Q: A cysteine on a loop stands out in this site on a TusA-related sulfurtransferase from Betaproteobacteria. The binder is an antibody Fv.

Target: MKTLDVCGLSCPEPVVRTQAALKALPAGESLAVLADTATARDNILRTATQAGCRVRADNDGDAFRIVLTKA

Starting design: VH: EVQLVESGAEVKKPGASVKVSCKASGYTFTKYQITWVRQAPGQGLEWMGWISPSGGRKNYAQRLQGRVTMTTDTSTSTAYMELRSLRSDDTAVYYCARRLRGGPESLKKRRQPWGQGTLVTVSS VL: DIQMTQSPSSLSASVGDRVTITCRASQSIFSSVNWYQQKPGKAPKLLISAAGIRLSGVPSRFSGSGSGTDFTLTISSLQPDDFATYYCQQSYISPLTFGQGTKLEIK

How should I read the results?

A: Structures and outcomes alike are computed rather than measured, with each change in binding reflecting how a model rates that mutant's predicted interface. Each mutant is made from, and compared with, the template, meaning the best design so far. HC and LC mark the binder's heavy and light chains, and all other residues are the target's. Numbering is sequential along each chain.

Q: What happens with LC S32I in CDR-L1 and LC I93L in CDR-L3?

A: The pair is strongly disfavored by the calculation. In the template, LC S32 hydrogen-bonds to target R17, while LC I93 rests against K2 and L31. The mutant cannot be placed reliably on the target, so there are no new contacts to interpret, and neither substitution can be singled out.

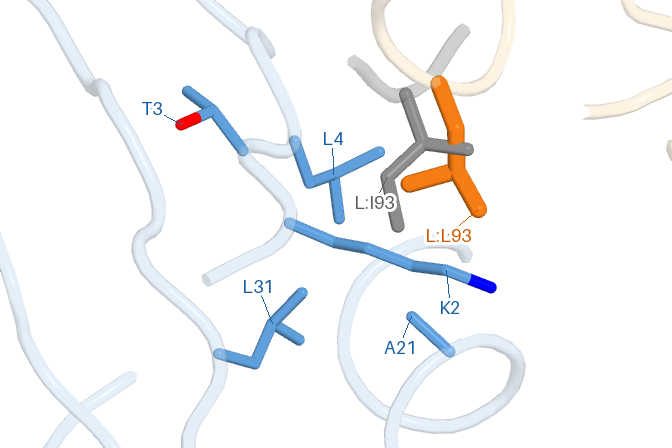
LC I93L is shown near target K2, L4 and L31, with the old side chain gray, the new one orange and the target residues blue. The close-ups each come from a single predicted structure, whose polar contacts are dashed; only those that persist from model to model count as bonds in the text.

Q: And LC S94T, in CDR-L3?

A: It is predicted to be beneficial and enters the template. Serine pairs its backbone with that of target T3, on a strand. Threonine keeps the existing hydrogen bonds and also packs against T3. Its extra methyl group probably tightens the fit, and its branched shape suits strand-like pairing.

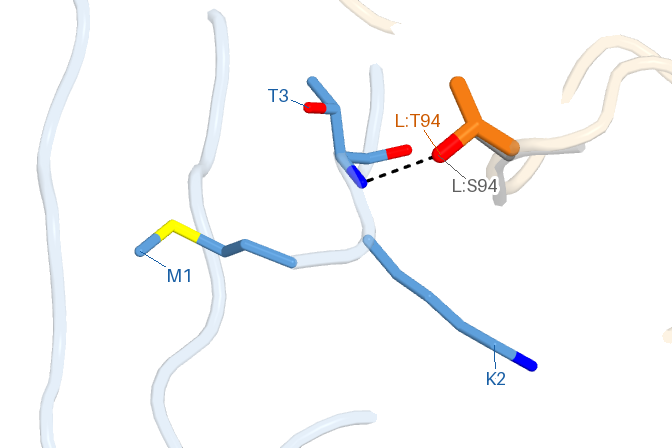
LC S94T lies beside target M1, K2 and T3.

Q: What does HC G55S do in CDR-H2?

A: It is predicted to be neutral, so glycine stays. Glycine has no lasting contact, whereas serine hydrogen-bonds to target D60, as neighboring HC S54 now does too. An added hydrogen bond need not pay, perhaps because its partners must first give up water.

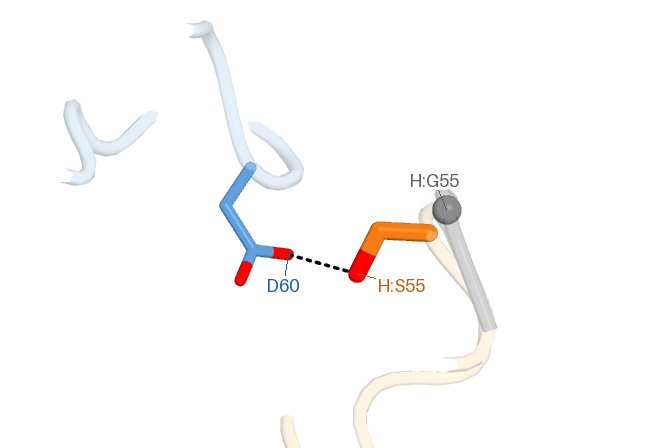
HC G55S appears with target D60.

Q: How does LC S91T, in CDR-L3, compare?

A: It scores about level with the template and is not kept. Serine and threonine alike only graze target D5, so the extra methyl group seems to have little to engage.

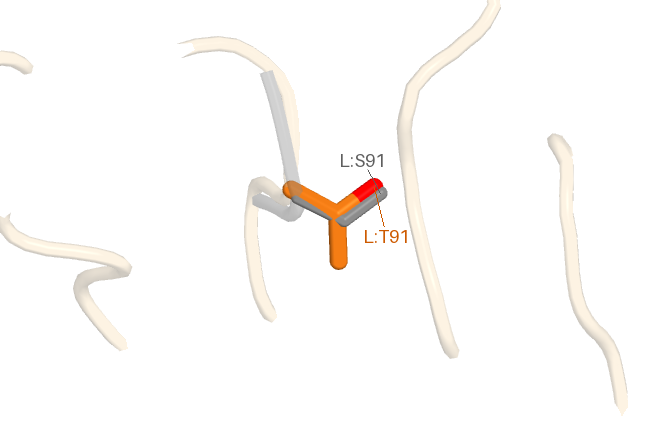
LC S91T is shown with no target residue near enough to draw.

Q: What about LC F30Y in CDR-L1?

A: The calculation has no real preference, and phenylalanine remains. That ring lies against R17 and A20 on a target helix, while tyrosine retains only R17. Elsewhere, HC Q33 gains a hydrogen bond to D60, and HC N59 loses its bond to the M1 backbone. These shifts may offset each other, leaving either aromatic ring acceptable.

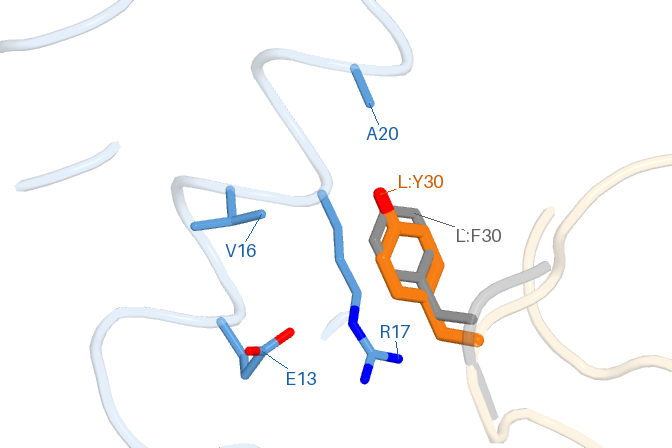
LC F30Y faces target E13, V16, R17 and A20.

Q: How does HC N59L fare in CDR-H2?

A: It scores below the template. Asparagine hydrogen-bonds to target T3 and the backbone of M1, but leucine hardly reaches either. The bond from HC S54 to the G61 backbone also disappears. The likely problem is that leucine gives up polar contacts without supplying packing in return.

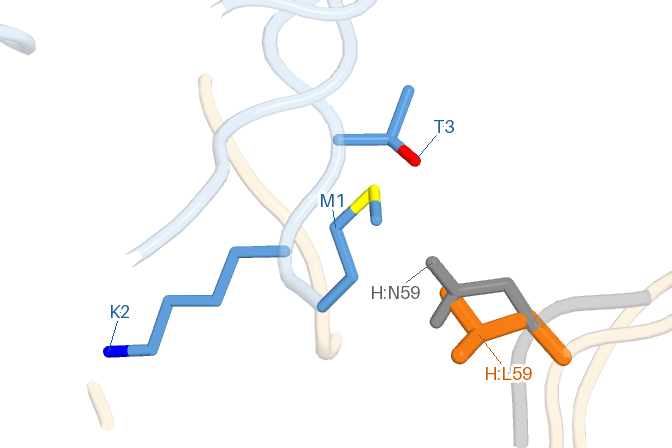
HC N59L is shown by target M1, K2 and T3.

Q: Suppose HC S54F in CDR-H2 is combined with HC R101G in CDR-H3?

A: That mutant is predicted to be deleterious. Phenylalanine trades serine's hydrogen bond to the G61 backbone for packing along target N59, D60 and G61. Glycine removes the arginine's salt bridge to D62 and its contact with C7 and A63. The new packing apparently fails to cover the losses, though each substitution's share is unknown.

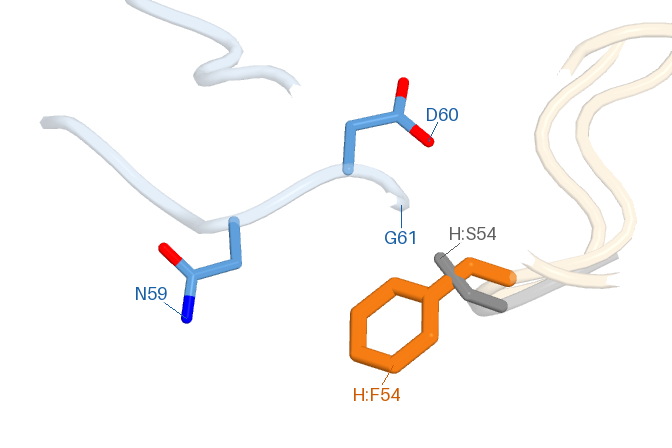
HC S54F sits alongside target N59, D60 and G61.

Q: What comes of HC T30S in CDR-H1 with HC N59Y in CDR-H2?

A: Together they are predicted to be neutral, and the template is unchanged. Either residue at HC 30 only brushes target G61. Tyrosine loses asparagine's hydrogen bonds but lies against M1 and K2, while HC R99 gains packing with D5. Unlike leucine, the larger ring may replace enough contact to break even.

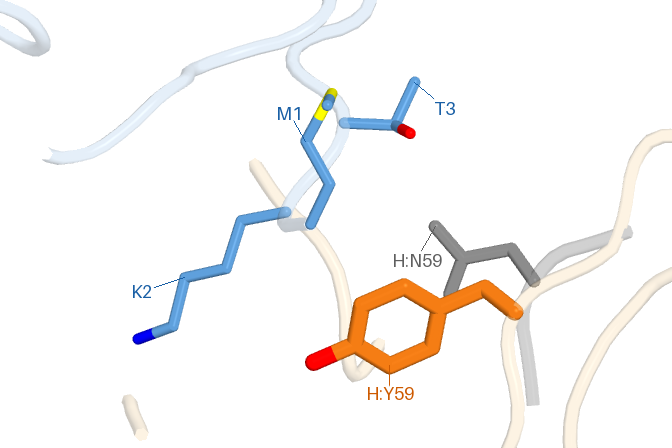
HC N59Y is drawn with target M1, K2 and T3.

Q: And LC F30R, back in CDR-L1?

A: It scores far below the template. Arginine forms a salt bridge with target E13 and still touches R17, but it loses A20 and brings its positive charge close to that of R17. Repulsion and the loss of the aromatic surface plausibly outweigh the bridge.

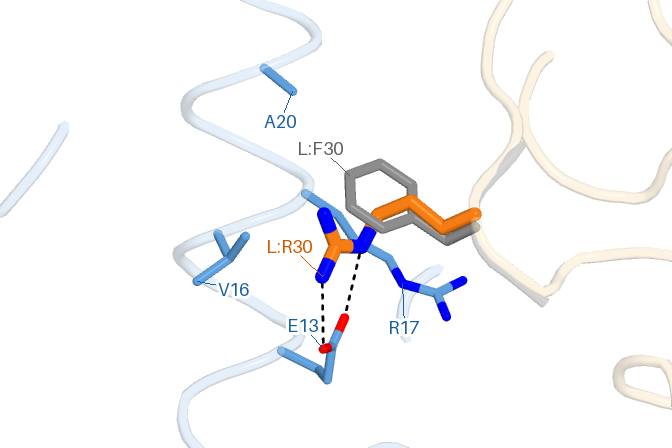
LC F30R appears opposite target E13, V16, R17 and A20.

Q: What is the result for HC Q33Y in CDR-H1?

A: It is strongly favored by the calculation, and this mutant becomes the template. Glutamine makes only glancing contact with target L34 and D60. Tyrosine packs against them and hydrogen-bonds to D60. It seems well matched to this mixed patch, offering a ring to the leucine and a hydroxyl to the aspartate.

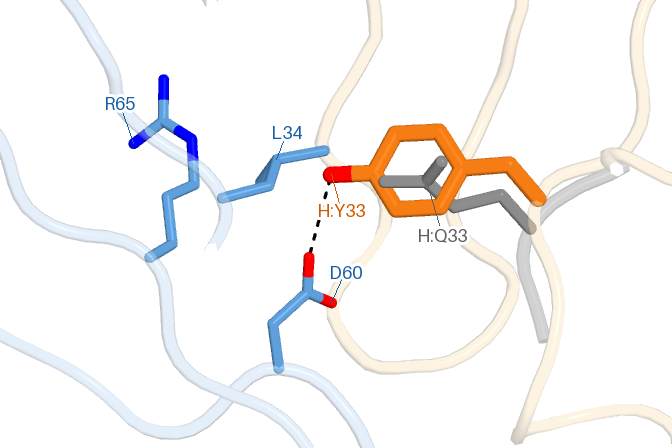
HC Q33Y is shown among target L34, D60 and R65.

Q: How about HC R57N in CDR-H2 together with HC R110M in CDR-H3?

A: The mutant scores above the template, and both substitutions carry forward. HC R57 lies against target R65, putting like charges together. Asparagine keeps that packing and hydrogen-bonds to R65. Neither residue at HC 110 has a persistent target contact. Relief of repulsion at HC 57 is a plausible explanation, but no mutant isolates it.

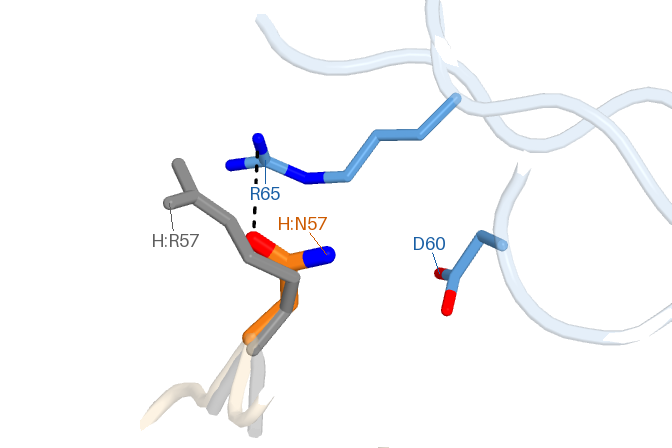
HC R57N sits near target D60 and R65.

Q: What does HC G103S do in CDR-H3?

A: It is predicted to be neutral and is left out. Like glycine, serine just skims target G8, suggesting that this position contributes little directly.

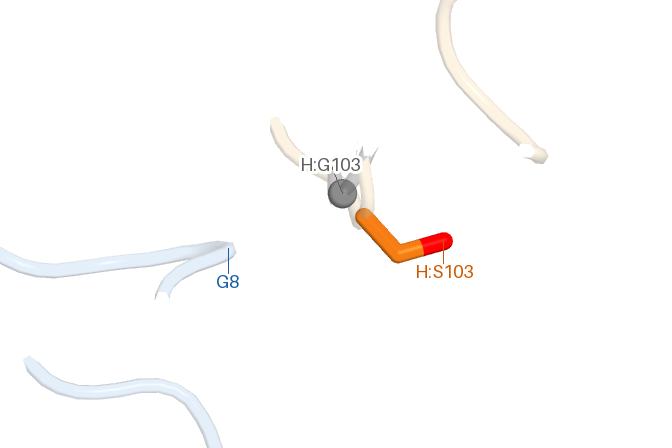
HC G103S is drawn beside target G8.

Q: And HC W50I in CDR-H2, paired with LC T94Q in CDR-L3?

A: This pair is predicted to be strongly deleterious. Tryptophan spans target T3 and L34, whereas isoleucine holds no stable contact. Glutamine keeps the backbone pairing and packing with T3 but loses threonine's additional hydrogen bond to that backbone. HC S54 and HC N59 also lose their bonds to G61 and T3, respectively, and HC R101 stops packing against C7. The disruption appears to spread, and either substitution could contribute.

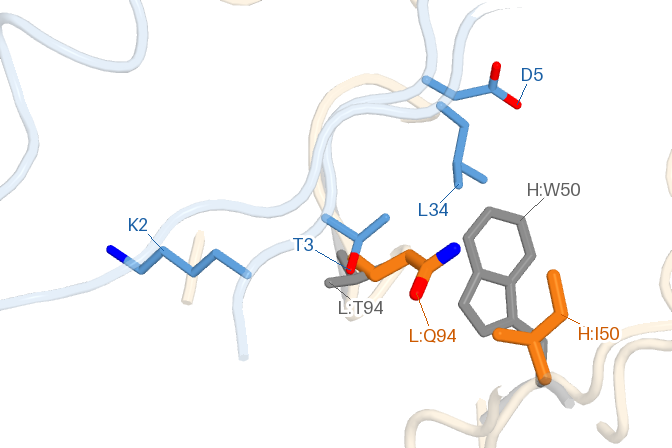
LC T94Q and HC W50I are shown with target K2, T3, D5 and L34.

Q: Where does HC Y33L in CDR-H1 with HC G102E in CDR-H3 land?

A: It scores far below the template. Leucine only grazes target L34 and lacks tyrosine's packing and hydrogen bond with D60. HC 102 stays at the fringe of G8. HC N57 switches its hydrogen bond from R65 to D60, HC W50 loses L34, and HC R101 loses its bridge to D62. This fits an anchoring role for tyrosine, although the added glutamate may also hurt.

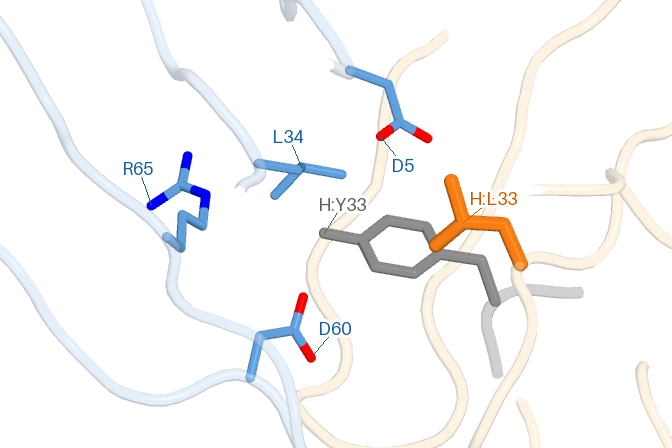
HC Y33L appears among target D5, L34, D60 and R65.

Q: What about HC N57L in CDR-H2 plus LC Y92I in CDR-L3?

A: The combination is disfavored by the calculation. Leucine still rests on target R65 but cannot make asparagine's hydrogen bond. Isoleucine retains the L4 contact and backbone pairing with D5, yet loses tyrosine's packing with R17 and its bond to that residue's backbone. LC F30 also loses V16. Nonpolar contact alone seems insufficient at one or both positions.

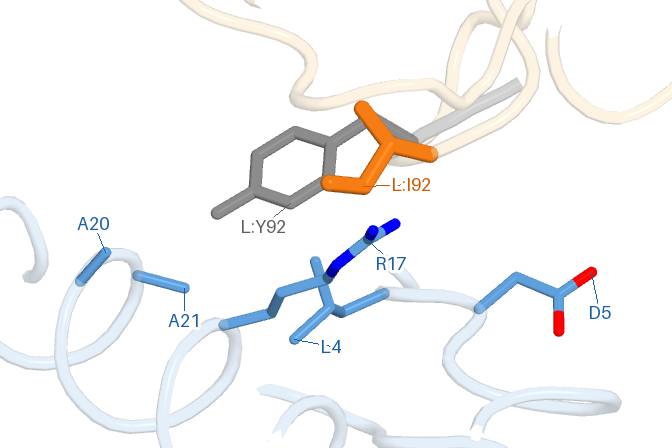
LC Y92I is shown with target L4, D5, R17, A20 and A21.

Q: How do HC T30Y in CDR-H1 and LC F30D in CDR-L1 fare?

A: They score below the template. Tyrosine packs against target G61, which threonine scarcely meets. Aspartate keeps contact with R17 and forms a salt bridge to it, but gives up V16 and A20 and sits near negatively charged E13. LC Y92 also loses its bond to the R17 backbone. The substitutions are not separated, but either charge at LC 30 meets a like charge, which may explain why uncharged rings do better.

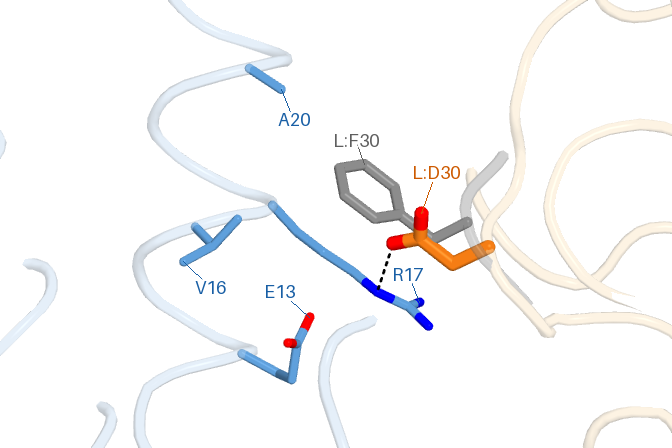
LC F30D faces target E13, V16, R17 and A20.

Q: Which design is best overall?

A: The one carrying LC S94T, HC Q33Y, HC R57N and HC R110M. It scores far above the starting design, and its interface is predicted with confidence.

Final design: VH: EVQLVESGAEVKKPGASVKVSCKASGYTFTKYYITWVRQAPGQGLEWMGWISPSGGNKNYAQRLQGRVTMTTDTSTSTAYMELRSLRSDDTAVYYCARRLRGGPESLKKMRQPWGQGTLVTVSS VL: DIQMTQSPSSLSASVGDRVTITCRASQSIFSSVNWYQQKPGKAPKLLISAAGIRLSGVPSRFSGSGSGTDFTLTISSLQPDDFATYYCQQSYITPLTFGQGTKLEIK

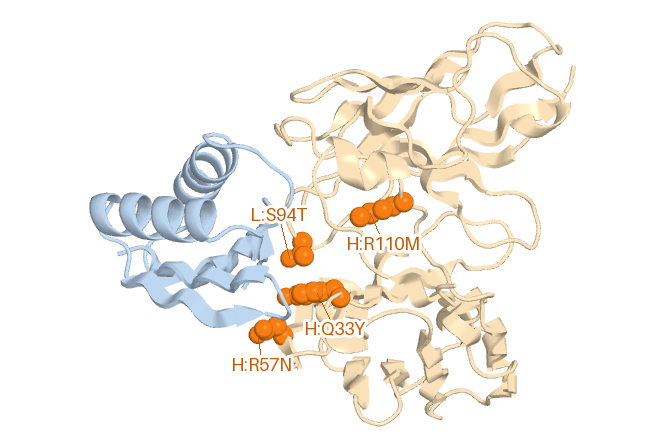
The whole final complex shows the target in pale blue and the binder in pale orange, with side chains that differ from the start as orange spheres.

Q: So what does this target want from a binder?

A: The predictions favor large aromatics over the target's strands: tyrosine at HC 33 for L34 and D60, the clearest single gain, and tryptophan at HC 50 for T3 and L34. They favor threonine at LC 94 and tyrosine at LC 92, whose backbones pair with T3 and D5, and an uncharged aromatic at LC 30 against the helix around R17.

Around that core, the favored design uses asparagines at HC 57 and HC 59 to bond with R65 and the target's amino terminus. Serines at HC 52 and HC 54 meet D60, and positive side chains at HC 31, HC 99 and HC 101 meet D62 or D5.

The predictions argue against a charge at LC 30, against swapping the core aromatics for smaller aliphatic residues, and probably against a positive charge beside R65, though several of these lessons rest on paired substitutions. A new hydrogen bond or salt bridge is best judged by the contacts it displaces and the charges next to it.